# Editing a nanobody against NusB

The target was the transcription antitermination protein NusB from Blochmanniella floridana.

Target sequence: MKSITRRFARLCALQALYAWQLSKNDYTMISNYVIKIQNIQNFNISYFLTLYIGVIHTIKELNTLMIPYLSRGLKAIDYIEYSVLLIALFELTQCCDVPYKVVINEAIELAKIFGSEKSHKFINGVLDKIITEKLYKG

Starting nanobody, numbered sequentially along the chain: QVQLVESGGGLVQAGGSLRLSCAASGSISDDDFIGWYRQAPGKQRELVAAILPGGIIVYADSVKGRFTLSRDNAKNTVYLQMNSLKPEDTAVYYCNVVEDQQYWGQGTQVTVSS

A model of the two together, with the target as the first chain:
């Protein structure tokens, strides 16, 4: 149940983060719009807001985690790839009830839907290194 | 069904303080998104502060360091302490709890005079 409604919430969070980066609109305005047009069954609004608002307000910390693994730095990264990484890293660090394998899989699926042909390989590589080297040393 | 009742608004001079309360009729879960929004005349409703699942508290840049969000789970109540108020803070303030759907209070007016 949570996994189905959370998948759609991740999709909405990605689109909202992408719009926020491009439009310079107030992030509250964007979330209000997304909720209004997507106020249907199976939309986990709480999880959407958690991802979207949570990423925006922790973005400096999330950037600190990913920067060492980005060969061309933050400014050169594709906005979709960046947004997928932000959501995934937020889930890995702040959403303890989501297994890390689920986080990786969901990030790869978002990258397949919205990214370029090679985006999912890039995403998987970055996340795997961060998990192994920074989050789950084992 | 969750019913939300805001209180604590009013008229205050710039530099003053107010404490807003939001009492909920039922239990608020740790999985819920809990927020305060505000809406000034002619403007869109904007997020002021929120408690995310896991206990992370976030603030709009315009209120950081001046506003403090807290909750009392035993009383099912959320508080917004507003210090160093500015005329720009004048708005109707709304409590928001999000479970499987959104619940809003009726709002409480905050007016900050110069």
């Amino acid at each position: 149940m949570k996994s189905i409604t959370r998948r759609f919430a991740r999709l909405c969070a990605l689109q909202a983060l992408y719009a926020w980066q491009l439009s310079k609109n107030d992030y509250t305005m964007i979330s209000n719009y997304v909720i209004k047009i997507q106020n249907i069954q199976n939309f986990n609004i709480s999880y959407f807001l958690t991802l979207y608002i949570g990423v925006i307000h922790t973005i400096k910390e999330l950037n600190t985690l990913m920067i060492p693994y980005l060969s061309r730095g933050l400014k050169a990264i594709d906005y979709i790839e960046y947004s997928v990484l932000l959501i995934a890293l937020f889930e890995l660090t702040q959403c303890c009830d989501v297994p890390y394998k689920v986080v990786i899989n969901e990030a790869i699926e978002l990258a397949k839907i919205f990214g370029s042909e090679k985006s999912h390989k890039f995403i998987n590589g970055v996340l795997d290194k961060i998990i192994t080297e920074k989050l789950y040393k084992g | 069904q969750v019913q939300l009742v805001e209180s604590g608004g009013g008229l205050v001079q710039a530099g003053g303080s107010l404490r807003l309360s939001c009492a909920a009729s039922g239990s608020i879960s740790d999985d819920d998104f809990i927020g305060w929004y505000r809406q000034a005349p002619g403007k869109q409703r904007e997020l002021v502060a929120a408690i995310l699942p896991g206990g992370i508290i976030v603030y709009a840049d315009s209120v950081k360091g001046r506003f403090t969000l807290s909750r009392d789970n035993a009383k099912n109540t959320v508080y917004l302490q507003m210090n160093s108020l500015k005329p720009e803070d004048t708005a109707v303030y709304y409590c928001n709890v999000v479970e499987d759907q959104q619940y809003w209070g009726q709002g409480t007016q905050v007016t900050v005079s110069s």

All structures described here, and every gain, loss or lack of change in binding, came from computation rather than measurement.

## CDR2 and CDR3 against the NusB helices

The first mutant, L52D/D100V, changed two nanobody loops. L52 in CDR2 had grazed NusB T50, I53, G54 and F90, while D100 in CDR3 had lightly touched NusB F43. Predicted affinity fell sharply, and no reliable bound arrangement emerged. A carboxylate beside a largely nonpolar patch may have been costly to strip of water, but the two edits could not be judged separately. The starting design remained the parent sequence.

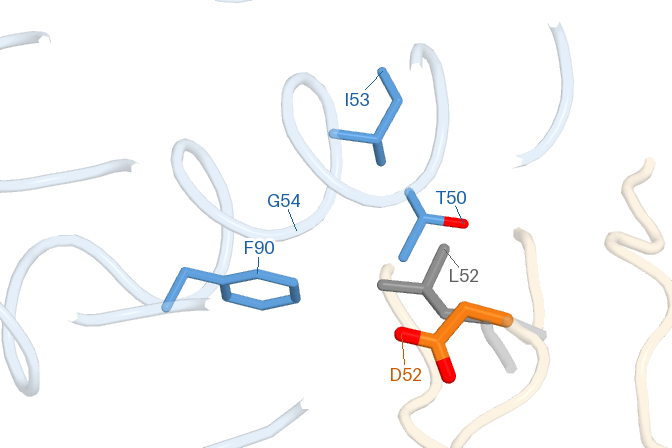
L52D laid onto the earlier pose near NusB T50, I53, G54 and F90, with the old side chain gray, the new one orange and target residues blue. Each close-up shows one of several predicted models, with close polar atoms joined by dashes; the discussion ignores those that don't recur across predictions.

V98A shortened a CDR3 side chain that rested against NusB I45 and S46. This mutant was predicted to bind far more tightly and became the parent sequence. Alanine only brushed NusB I45, S46 and L49, but the neighboring nanobody residue E99 gained backbone-to-backbone hydrogen bonds with NusB I45 and S46. The smaller side chain probably let the two main chains approach closely enough to pair.

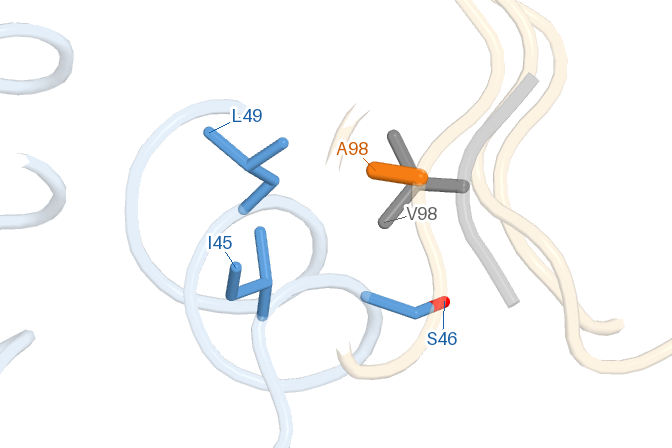
V98A beside NusB I45, S46 and L49.

V58Y placed an aromatic ring in CDR2, where valine lay against NusB H57. By the model, the mutant was much less likely to bind, and it was discarded. It had no dependable pose, so its contacts were unknown. Tyrosine may have been too large for the space against the helix.

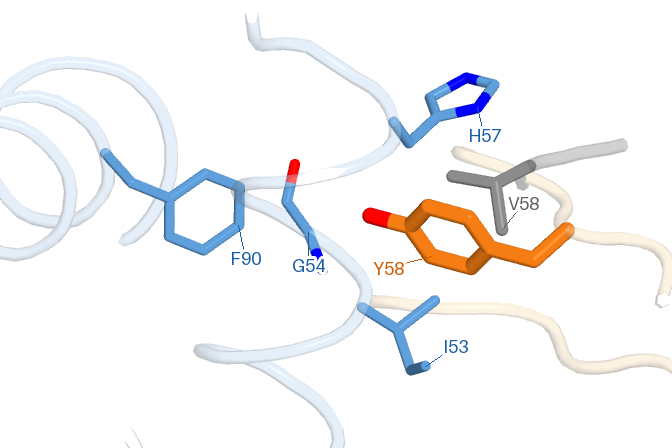
V58Y near NusB I53, G54, H57 and F90.

A98V/Q102L combined two CDR3 edits. A98 had made light contact with NusB I45, S46 and L49, and Q102 had leaned on NusB I45. The pair was predicted to impair binding severely and was dropped. No convincing complex was found. Restoring valine undid the earlier favorable edit and could explain much of the loss, leaving the effect of Q102L unresolved.

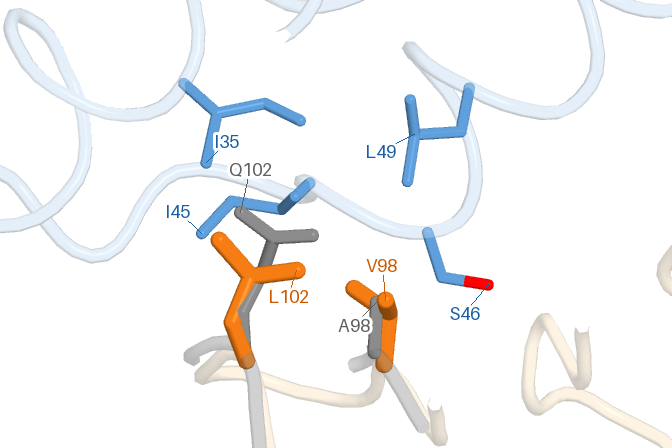
A98V/Q102L with NusB I35, I45, S46 and L49.

## The hydrophobic face and the tip of CDR3

F33L/I56L exchanged hydrophobic residues in CDR1 and CDR2. F33 had covered NusB S46, L49 and I53, with a backbone hydrogen bond to S46, and I56 had met NusB Q94. Predicted affinity was essentially unchanged, so the parent sequence stayed. L33 kept the hydrogen bond but packed only against NusB L49, while L56 shifted to NusB F90. A loss at one site might have offset a gain at the other, or both edits might have been neutral.

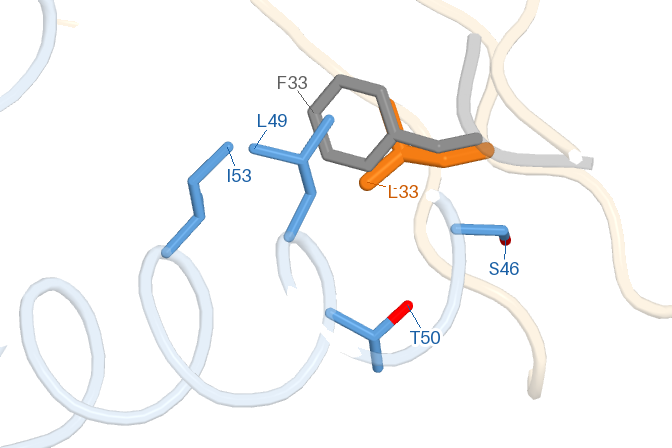
The F33L edit near NusB S46, L49, T50 and I53.

D100Q removed a negative charge from a residue that skimmed NusB F43 and I45. The mutant was predicted to bind about as well as the parent sequence and was not kept. Glutamine touched the same residues and NusB Q41, all lightly, suggesting that this position contributed little.

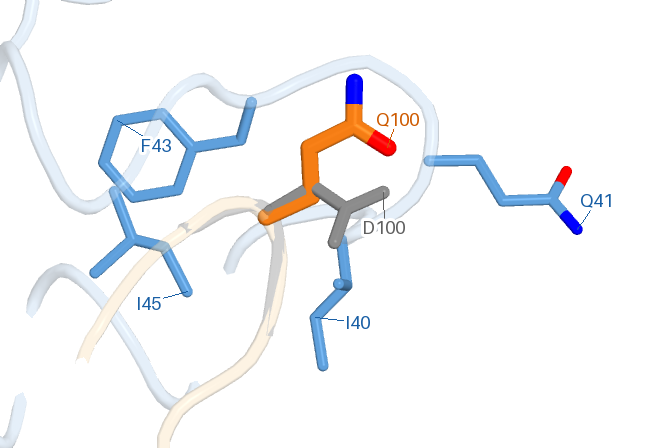
D100Q beside NusB I40, Q41, F43 and I45.

I56L/Y59F altered two CDR2 residues: I56, which contacted NusB Q94, and Y59, whose backbone formed a hydrogen bond with NusB H57. Predicted affinity rose, and both edits entered the parent sequence. L56 settled against NusB F90, while F59 only grazed NusB H57 in this structure. Leucine against an aromatic ring was a plausible hydrophobic gain. However, I56L had also appeared in a neutral pair, and neither edit was tested alone, so neither could be given the credit.

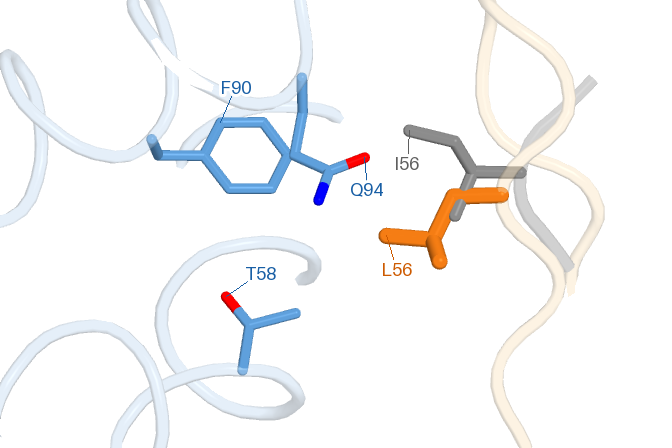
The I56L edit near NusB T58, F90 and Q94.

L52F enlarged a CDR2 side chain that now sat against NusB T50. The mutant was predicted to bind much more weakly and was rejected. Yet the ring packed against NusB T50, I53, G54 and F90, nanobody D31 gained a salt bridge to NusB K2, and nanobody A98 pressed on NusB I45. These contacts did not explain the loss. The ring may have crowded the site, and a longer set of contacts need not mean a better fit.

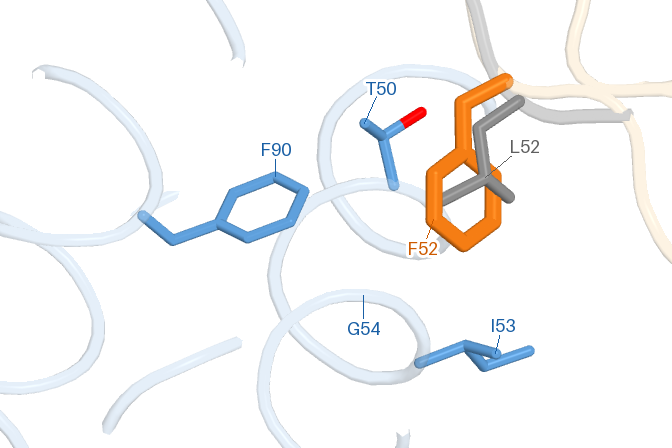
L52F among NusB T50, I53, G54 and F90.

F33L/L56H replaced the ring that covered NusB S46, L49 and I53 and the leucine that lay on NusB F90. By the model, this mutant was far less likely to bind, and the parent sequence was retained. L33 again kept its backbone hydrogen bond to NusB S46 and packed only against L49. H56 left NusB F90 and made just slight contact with NusB T58 and Q94. Since F33L had been tolerated in another pair, the more polar histidine was the likelier cause, although it was not isolated.

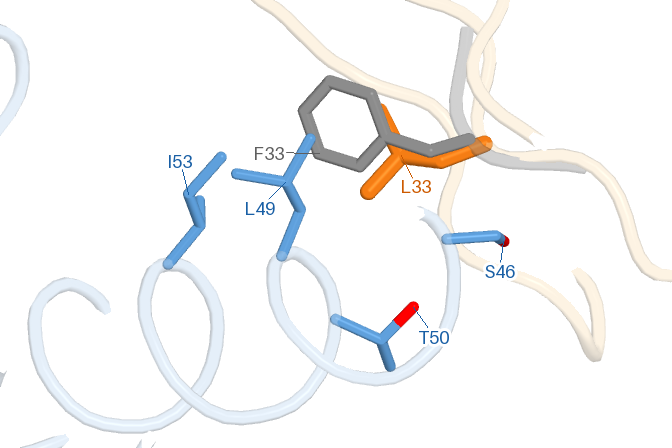
The F33L edit of F33L/L56H, with NusB S46, L49, T50 and I53.

D100R reversed the charge of the residue that brushed NusB F43 and I45. Predicted affinity held steady, and the edit was not adopted. Arginine formed a hydrogen bond with NusB T5 and packed against T5 and N44. Elsewhere, nanobody D31 gained a salt bridge to NusB K2, and A98 and Q102 gained packing on NusB I45 and I35, respectively, while nanobody F33 lost NusB I53. As with glutamine, the result suggested a tolerant position at the edge of the interface.

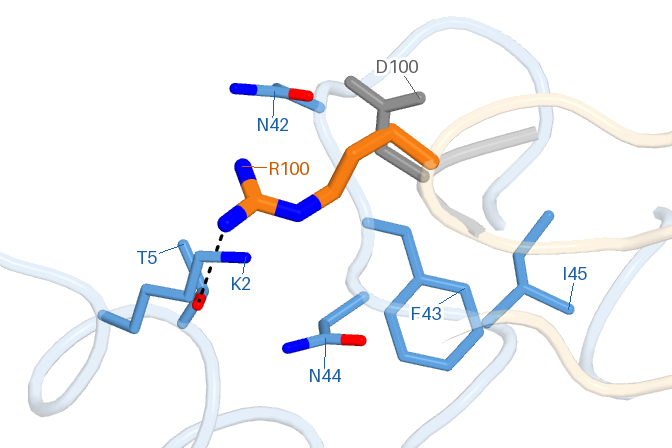
D100R near NusB K2, T5, F43, N44 and I45.

## The loops around NusB S46

P53V replaced a CDR2 proline that rested on NusB T50. The mutant was predicted to bind better and became the parent sequence. Valine packed against NusB S46 and T50 and formed a backbone hydrogen bond with T50, although nanobody F33 lost its hydrogen bond to NusB S46. Proline lacks a backbone NH and restricts loop shape, so replacing it may have enabled both the new bond and the broader packing.

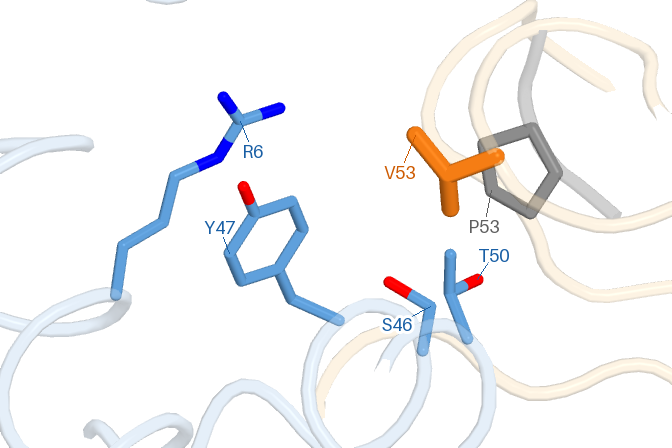
P53V beside NusB R6, S46, Y47 and T50.

A98H introduced a ring where alanine lightly touched NusB I45, S46 and L49. It was predicted to bind worse and was set aside. Histidine found no stable contact with the target. Nanobody E99 lost both main-chain hydrogen bonds, and nanobody D31 lost its bond to NusB S46. Nanobody F33 regained its bond to that serine and Q101 reached NusB I35, but these apparently did not compensate. Like valine, histidine seemed too bulky to let the backbones pair.

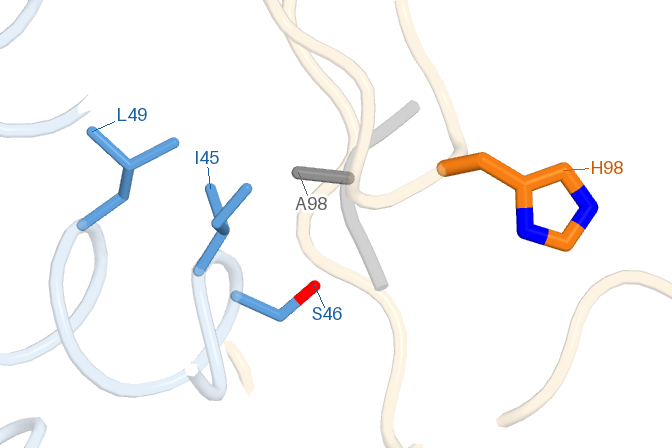
A98H near NusB I45, S46 and L49.

E99R reversed the charge of the CDR3 residue whose backbone paired with NusB I45 and S46. The edit was predicted neither to improve nor to impair binding, and glutamate stayed. Arginine preserved both hydrogen bonds, consistent with a position that worked through its main chain.

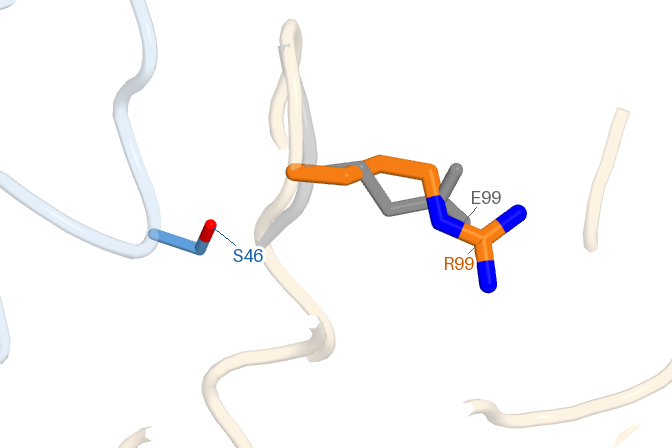
E99R beside NusB S46.

F33Y added a hydroxyl to the CDR1 ring lying on NusB S46, L49 and I53. The mutant was about as likely to bind, by the model, and was not carried forward. Tyrosine covered the same residues, so the hydroxyl apparently added little. Nanobody Q102 gained contact with NusB I35, while framework residue L47 lost its backbone hydrogen bond to NusB T28.

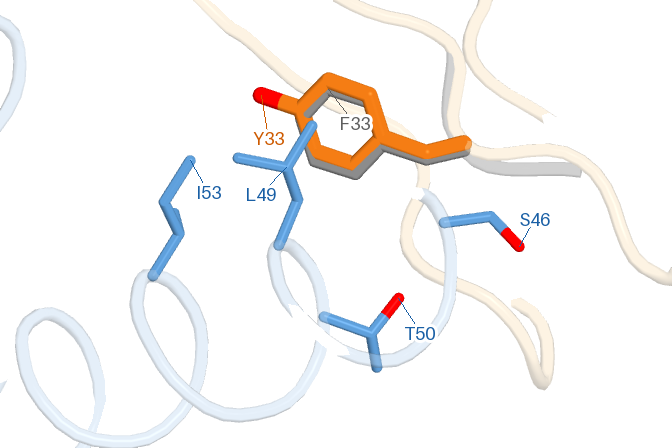
F33Y against NusB S46, L49, T50 and I53.

## CDR2 beside NusB H57

F59L removed the aromatic ring from a residue whose backbone, in the current parent sequence, hydrogen-bonded to NusB H57. Predicted affinity hardly moved, and phenylalanine was retained. Leucine made the same bond, which probably did not depend on the ring.

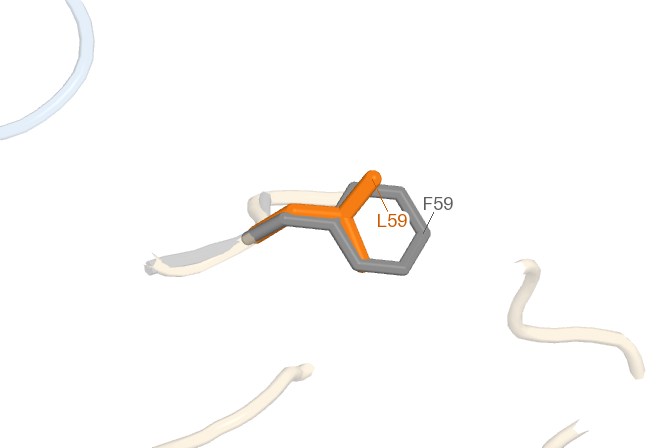
F59L, with no target residue close enough to be drawn.

## What NusB asks of a binder

The best design carried P53V, I56L, Y59F and V98A. It had a confidently modelled interface and was predicted to bind far more tightly than the starting nanobody.

Final sequence: QVQLVESGGGLVQAGGSLRLSCAASGSISDDDFIGWYRQAPGKQRELVAAILVGGLIVFADSVKGRFTLSRDNAKNTVYLQMNSLKPEDTAVYYCNVAEDQQYWGQGTQVTVSS

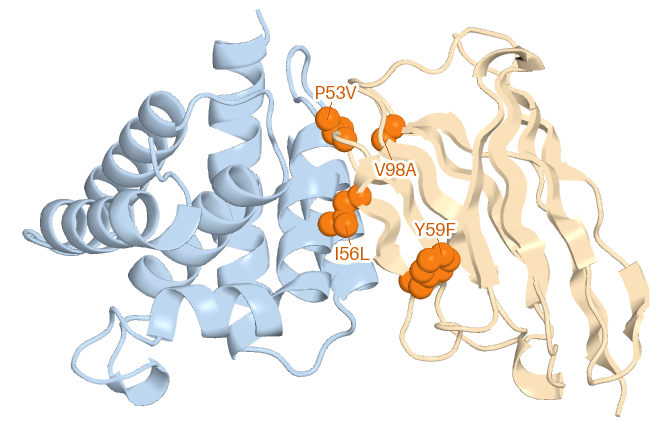
The final complex, with NusB pale blue, the nanobody pale orange and the side chains that differ from the start as orange spheres.

The predictions favored a close backbone approach to NusB I45 and S46, with a small alanine at nanobody position 98 and the main chain of residue 99 supplying hydrogen bonds. In CDR2, they favored moderately sized aliphatic side chains: L52 and V53 on NusB T50, L56 on NusB F90 and Q94, and V58 on NusB H57. The evidence for L56 came only from paired edits.

At nanobody position 33, either phenylalanine or tyrosine covered NusB S46, L49 and I53. Nanobody D31 paired with NusB K2, and framework residues Y37, Q44 and L47 met NusB Y27, T28, M29 and I53, though none of those four nanobody positions was varied. Positions 99 and 100 tolerated charge reversal, and position 59 accepted leucine.

The predictions disfavored larger residues at nanobody position 98, phenylalanine at 52, tyrosine at 58 and, relative to valine, proline at 53. Less certainly, they also argued against aspartate at 52 and histidine at 56, where the target offered largely hydrophobic partners.